Mutational analysis of an antibody Fv designed against ribosomal protein eL38

The target was large ribosomal subunit protein eL38 from Saccharomycetales.

Target sequence: MAREITDIKQFVELARRSDVKTATIKTHTISKSNGKKVNQTKFKVRGTKYLYTLIVNDEGKAKKLVQALPPTLKVTQV

Starting Fv, numbered sequentially along each chain: VH: EVQLVESGGGLVQPGGSLRLSCAASEFTPHFIEYSWVRQAPGKGLEWVSVISSSGSTYYADSVKGRFTISRDSSKNTLYLQMNSLRAEDTAVYYCARFNIIKQRTYWGQGTLVTVSS VL: DIQMTQPPSPLFASVGDRVTITCRASQSISSFLAWYQQKPGKAPKLLIYKASSLQSGVPSRFSGSGSETEFTLTISSLQPDDFATYYCQQFFSDPWTFGQGTKVEIK

In silico complex, binder last:
């Protein structure tokens, strides 16, 4: 079951849980109504019961989040 | 897997200019950083410039104001524009590609730049 | 900038020796560290990524360990092909700084 997390700090804490072994990252470009394009990155970590999702629209913040993830976490880009 | 091929090196006089190119077999912007790294004869590896995944650029103090890194994703190409060249810029210049997520690097073969009269 | 420090060159060793090369970061870089081997006239060859993961095609006698600020490259039994210069590089913060290199030479 999927749950959206909106707070980056809370998501990092979830990623540190002992039952969280993997994370997936997917980036896609979203066109806005004004014609501008933004990169949206979804981070997903799987716990025992839920798949937690964080959505990041700032690529700089997304890069910093990757660097804050536990080094033991298996991270894959989809 | 990803192949990088540098070109544009050669002999140039002090004060001259040269443009290096790095052709990549795949040029994706997401979580990929590109850099130029140089190695003077008999010396260690020295980073020169980086272009981040967001497009921000960074330069070593020794080249600031003289060198410009850029990329053209439509041509799968990274560039280094080198102006006001000095003898101390003589080196093999490598193109490097870093995947932030996989934490893997790929290097080109290097292209020699010689700055002398 | 994050400073990367390696022991002075050269490091003298014989075939069959266990060789240990250290790399210290001036601040924590988590596990964003790579080890390279370089021979004269050649581009650097990636040996170890993520501090401890062995790159495909690299002999298993090479291993990496450490995290945060202290990192080690180990060659369990030095072979003739292993006489080369070894560099560490951090990818935690731009710019991607290198250690000064450690040359392994025949004793």
């Amino acid at each position: 079951m999927a749950r959206e997390i909106t707070d980056i700090k809370q998501f990092v804490e979830l990623a540190r849980r002992s039952d969280v072994k993997t994370a997936t990252i997917k980036t896609h470009t979203i066109s806005k109504s004004n014609g501008k394009k933004v990169n949206q990155t979804k981070f997903k970590v799987r716990g025992t019961k839920y798949l937690y999702t964080l959505i990041v629209n700032d690529e700089g913040k997304a890069k910093k989040l990757v660097q804050a993830l536990p080094p033991t976490l298996k991270v894959t880009q989809v | 897997e990803v192949q990088l091929v540098e070109s544009g090196g050669g002999l140039v006089q002090p004060g001259g200019s040269l443009r290096l190119s790095c052709a990549a077999s795949e040029f994706t912007p997401h979580f990929i950083e590109y850099s130029w790294v140089r190695q003077a004869p008999g010396k260690g590896l020295e980073w020169v410039s980086v272009i981040s995944s967001s497009g921000s650029t960074y330069y070593a103090d020794s080249v600031k104001g003289r060198f410009t890194i850029s990329r053209d994703s439509s041509k799968n190409t990274l560039y280094l524009q080198m102006n006001s060249l000095r003898a101390e810029d003589t080196a093999v210049y490598y193109c490097a590609r870093f995947n932030i997520i996989k934490q893997r690097t790929y290097w080109g073969q290097g292209t020699l730049v010689t700055v002398s009269s | 900038d994050i400073q990367m420090t390696q022991p002075p060159s050269p490091l003298f060793a014989s075939v069959g020796d266990r060789v240990t090369i250290t790399c210290r970061a001036s601040q924590s870089i988590s596990s964003f560290l790579a080890w390279y081997q370089q021979k004269p006239g050649k581009a650097p060859k990636l040996l170890i990524y993520k501090a401890s993961s062995l790159q495909s095609g690299v002999p298993s006698r090479f291993s990496g360990s450490g995290s945060e600020t202290e990192f080690t490259l180990t060659i369990s039994s030095l072979q003739p092909d292993d006489f080369a210069t070894y560099y560490c590089q951090q990818f935690f913060s731009d710019p991607w700084t290198f250690g000064q290199g450690t040359k392994v030479e025949i004793k």

All structures and binding effects described here were computed predictions, not experimental measurements.

Trial 1. Heavy-chain I101L + light-chain S30L replaced an isoleucine lying against target strand residues Ile25, Val75 and Gln77, and a serine without steady contact. The predicted binding verdict was a loss. No reliable pose emerged, but the isoleucine's branched shape may have mattered.

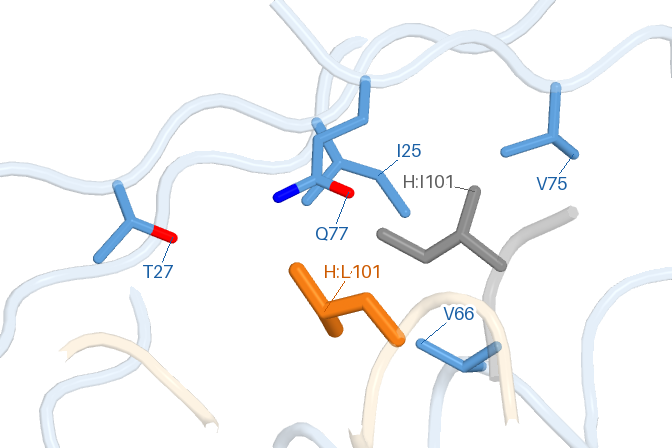
Heavy-chain I101L is shown with the old side chain gray, the new one orange, and target residues including Ile25, Val75 and Gln77 blue. Dashes in these pictures mark polar contacts in a single prediction; the description keeps to bonds found in a majority of the models.

Trial 2. Heavy-chain I101N + light-chain S30T altered the same strand-facing isoleucine and idle serine. The mutations compromised predicted affinity. The pose was uncertain, although polar asparagine would plausibly suit the target's hydrophobic Ile25 and Val75 poorly.

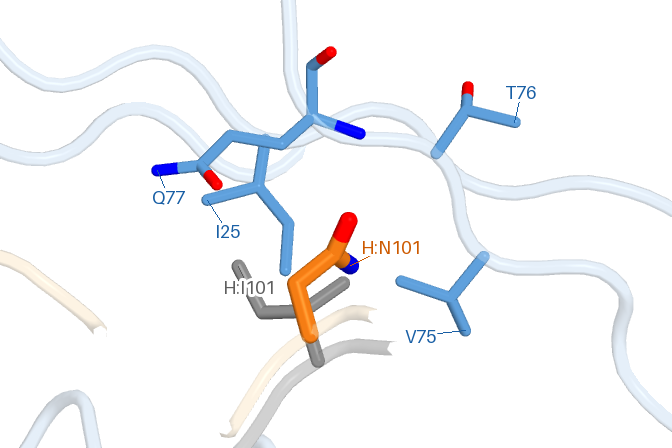
Heavy-chain I101N is overlaid on the earlier pose beside target Ile25, Val75 and Gln77.

Trial 3. Light-chain F32L + S93R changed a phenylalanine resting on the target's helical Gln67 and a serine grazing it. With these, the binder was predicted to grip about as well, and the baseline stood. Leu32 still met Gln67 and Arg93 found no steady partner, suggesting that the aromatic ring was dispensable.

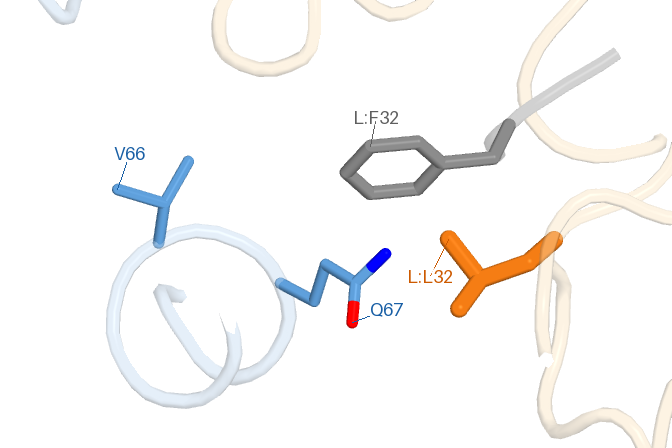
Light-chain F32L appears with target Val66 and Gln67.

Trial 4. Heavy-chain I100L + light-chain F32R replaced an isoleucine contacting target Lys63 and Val66, and the phenylalanine on Gln67. The pair was flagged as a predicted affinity gain and became the baseline. Leu100 additionally reached Gln67, while Arg32 kept its Gln67 contact and hydrogen-bonded to the backbone of Val66 and Gln67. Arginine can donate bonds to backbone carbonyls, as phenylalanine cannot, which may have helped, though neither mutation was tested alone.

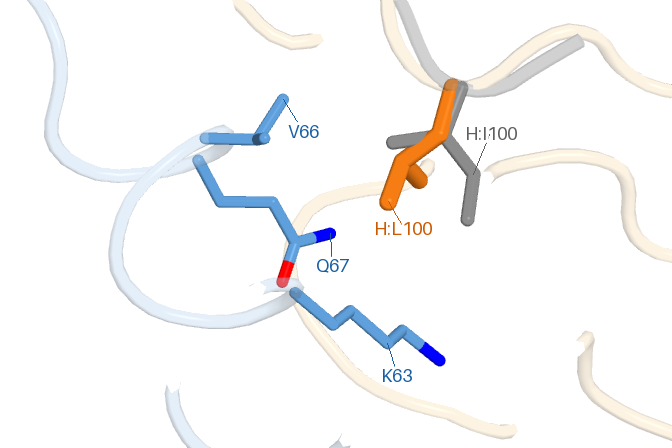
Heavy-chain I100L appears with target Lys63, Val66 and Gln67.

Trial 5. Heavy-chain L100I + light-chain R32F + light-chain F92L reverted both helix-contacting residues and replaced a phenylalanine whose backbone bonded to target Gln67. The computed verdict was a large loss. No dependable pose remained. Losing arginine's bonds probably contributed, and since this variant was simply the starting design with F92L, Phe92 may also have supported the interface.

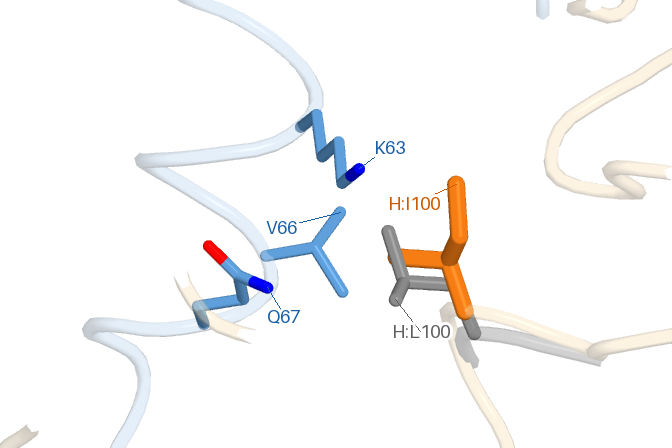
Heavy-chain L100I appears with target Lys63, Val66 and Gln67.

Trial 6. Heavy-chain H30S + heavy-chain I101K + light-chain F92Q changed a histidine contacting target Thr27, Asn39 and Gln77, the strand-facing isoleucine, and the phenylalanine bonded to Gln67. The mutations weakened modelled affinity. The binder shifted, leaving Lys101 against only target Val66, while Ser30 and Gln92 merely brushed Gln77 and Lys64, respectively. A charged lysine was probably ill suited to the hydrophobic patch.

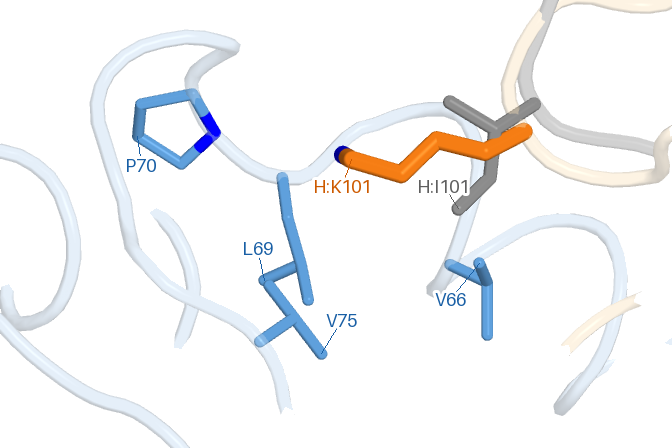
Heavy-chain I101K appears near target Val66 and Val75, with the old binder overlaid on the new pose.

Trial 7. Heavy-chain I101M + light-chain K50T replaced the isoleucine on target Ile25, Val66, Val75 and Gln77, and a lysine with no lasting contact. With these, the binder was predicted to grip far worse. It could not be placed reliably, but hydrophobicity alone seemed insufficient at heavy-chain position 101.

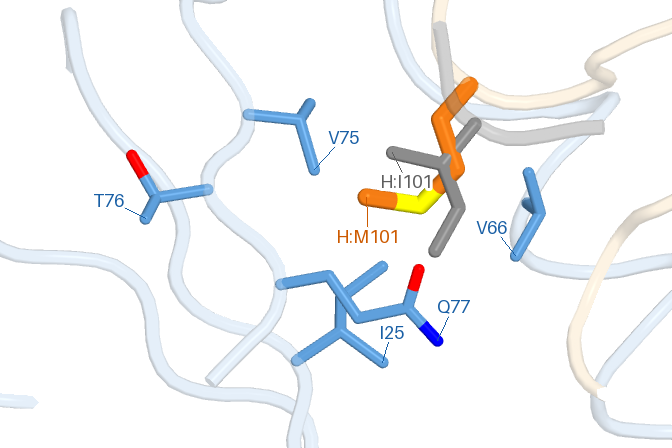
Heavy-chain I101M appears with target Ile25, Val66, Val75 and Gln77.

Trial 8. Heavy-chain P29N + F31L changed two CDR-H1 residues, a proline without a steady partner and a phenylalanine against target Ile25, Thr41, Ala62 and Val66. The prediction flagged a gain, and both were carried forward. Asn29 hydrogen-bonded to target Asn39, while Leu31 lay along Glu59, Ala62 and Lys63 and bonded through its backbone to Glu59. Between them, His30 gained a bond to target Thr41. Together, the mutations may have let the loop settle against both strand and helix.

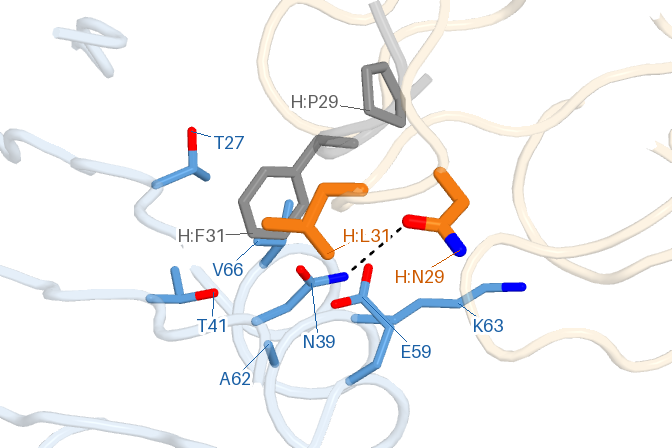
Heavy-chain P29N + F31L appears with target Asn39, Thr41, Glu59, Ala62 and Lys63.

Trial 9. Heavy-chain L31V + heavy-chain S53T + light-chain F91L altered that helix-facing leucine, a serine hydrogen-bonded to target Glu59, and a phenylalanine skimming Gln67. The predicted result was a large loss of binding. Without a trustworthy pose the cause was unclear, though branching close to the backbone may have crowded Glu59.

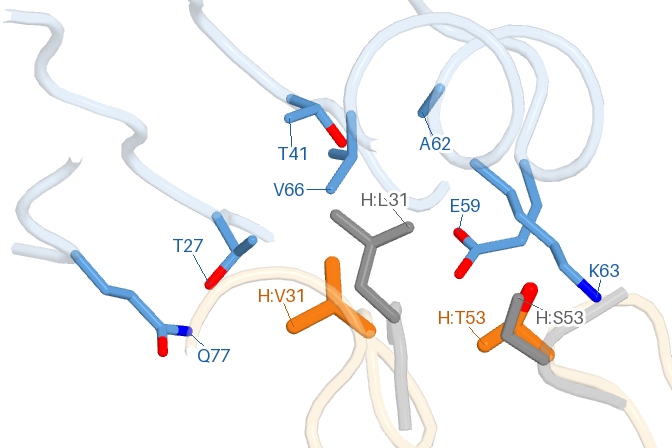
Heavy-chain L31V + S53T is overlaid on the earlier pose near target Glu59, Ala62 and Lys63.

Trial 10. Heavy-chain N29Q + light-chain F91Y lengthened the residue bonded to target Asn39 and added a hydroxyl to the ring skimming Gln67. The mutations severely compromised expected affinity. Gln29 lost the bond and only grazed target Glu59, and Tyr91 held no steady contact. The bond to Asn39 may have required the shorter amide.

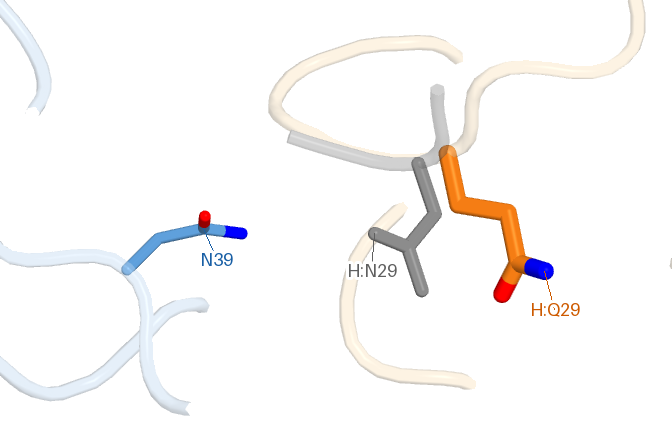
Heavy-chain N29Q appears with target Asn39.

Trial 11. Heavy-chain L31F + N99S + I101V changed the helix-facing leucine, an asparagine bonded to target Gln77, and the isoleucine on Ile25 and Gln77. With these, the modelled grip was far weaker. Phe31 returned to target Ile25 and Thr41 and left Glu59, Ser99 lost the Gln77 bond, and Val101 traded Ile25 for Val75. Heavy-chain His30 also lost its Thr41 bond, so the damage was probably shared.

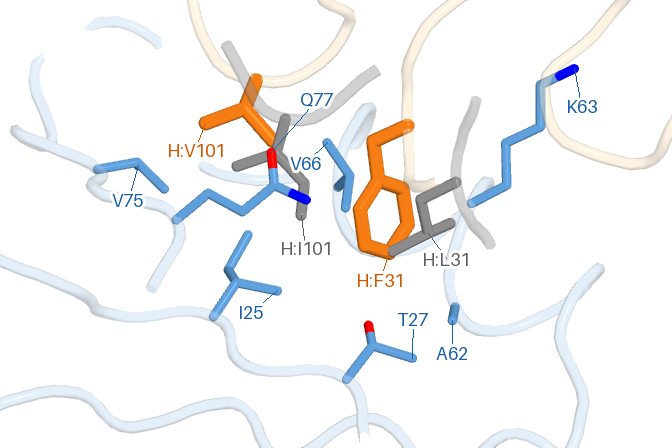
Heavy-chain L31F + I101V appears with target Ile25, Ala62, Val75 and Gln77.

Trial 12. Heavy-chain H30Q + I101D replaced the histidine contacting target Thr27, Asn39, Gln40 and Thr41, and the isoleucine on Ile25 and Gln77. The pair was flagged for a large predicted loss. No credible pose was found, but removing the ring and placing a charge beside Ile25 were both plausible costs.

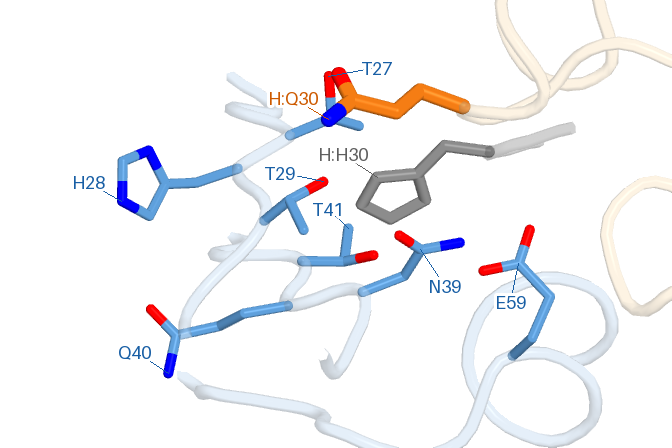
Heavy-chain H30Q is overlaid on the earlier pose near target Thr27, Asn39, Gln40 and Thr41.

Trial 13. Heavy-chain S52T + heavy-chain L100F + light-chain S30I changed a serine grazing target Lys63, the leucine against Lys63, and a serine grazing Pro71. The computed verdict was a large loss. Thr52 and Ile30 remained marginal, while Phe100 added target Gln67. Heavy-chain Asn99 lost its Gln77 bond and Leu31 its packing against Glu59, suggesting that added bulk disturbed the wider fit.

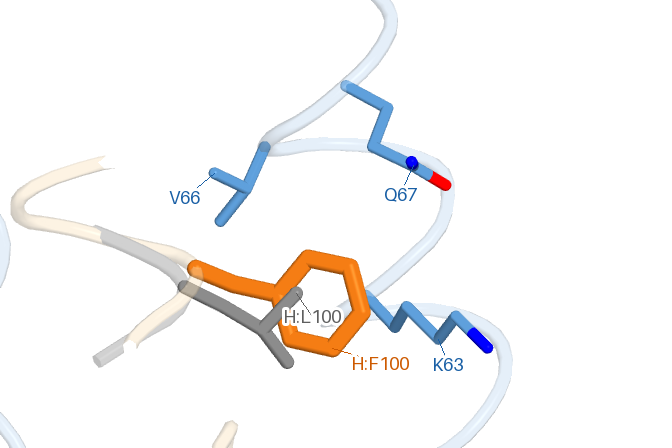
Heavy-chain L100F appears with target Lys63, Val66 and Gln67.

Trial 14. Heavy-chain S54T altered a CDR-H2 serine resting against target Glu59. The mutation boosted predicted affinity and entered the baseline. Thr54 touched the same residue, so the contacts did not explain the gain, although its extra methyl group may have tightened packing or steadied the loop.

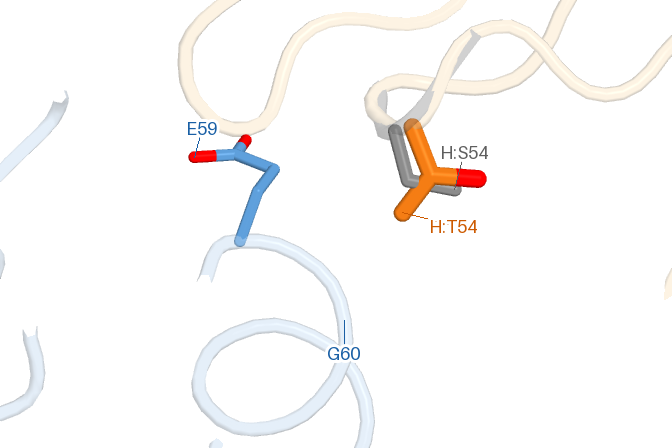
Heavy-chain S54T appears with target Glu59 and Gly60.

Trial 15. Heavy-chain L100I + heavy-chain K102T + light-chain D94N replaced the leucine on target Lys63, a lysine against Gln77, and an aspartate salt-bridged to Lys63. With these, the binder was predicted to grip better, and all were kept. Ile100 contacted target Val66 as well as Lys63, Thr102 only brushed Gln77, and Asn94 had no steady partner. Light-chain Arg32 and Phe92 also lost their bonds to Val66 and Gln67, respectively. These mostly diminished contacts did not readily explain the gain.

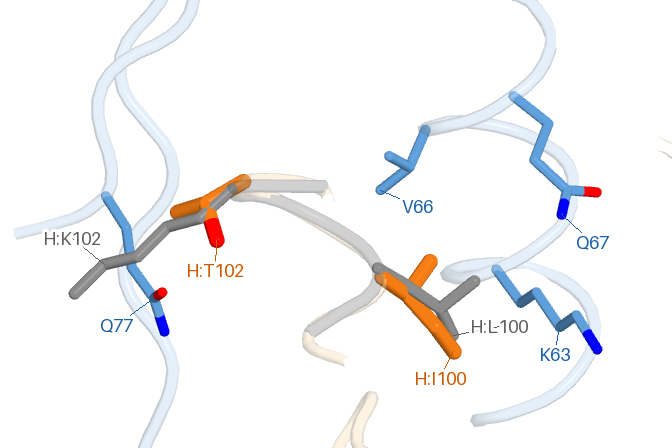
Heavy-chain L100I + K102T appears with target Lys63, Val66, Gln67 and Gln77.

The best design overall carried heavy-chain P29N + F31L + S54T + K102T and light-chain F32R + D94N. It had a confidently modelled interface and was predicted to bind far better than the starting Fv.

Final sequence: VH: EVQLVESGGGLVQPGGSLRLSCAASEFTNHLIEYSWVRQAPGKGLEWVSVISSTGSTYYADSVKGRFTISRDSSKNTLYLQMNSLRAEDTAVYYCARFNIITQRTYWGQGTLVTVSS VL: DIQMTQPPSPLFASVGDRVTITCRASQSISSRLAWYQQKPGKAPKLLIYKASSLQSGVPSRFSGSGSETEFTLTISSLQPDDFATYYCQQFFSNPWTFGQGTKVEIK

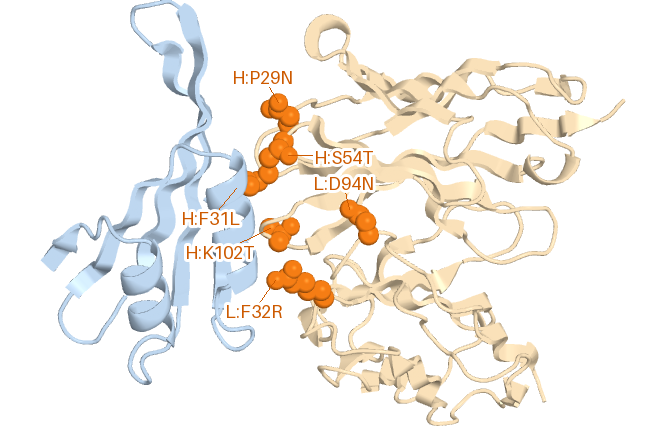
The final complex shows the target in pale blue and the binder in pale orange, with side chains differing from the start as orange spheres.

Along the target helix, the predictions favored heavy-chain Leu31 and Ile100 for aliphatic packing, Glu33 for a salt bridge to target Lys63, and the small hydroxyl residues Ser53 and Thr54 beside target Glu59. Light-chain Arg32 supplied a hydrogen bond to the target's Gln67 backbone, whereas a second salt bridge to Lys63 appeared dispensable. On the strands, they favored heavy-chain Asn29 and Asn99 as short amides bonding to target Asn39 and Gln77, the His30 ring against target Thr27 and Asn39, and hydrophobic Ile101 against target Ile25.

The predictions disfavored every variant that replaced heavy-chain Ile101 or His30, or light-chain Phe91 or Phe92, as well as the one with an aromatic ring at heavy-chain position 100. Those mutations always came with others, so each caution remained an inference.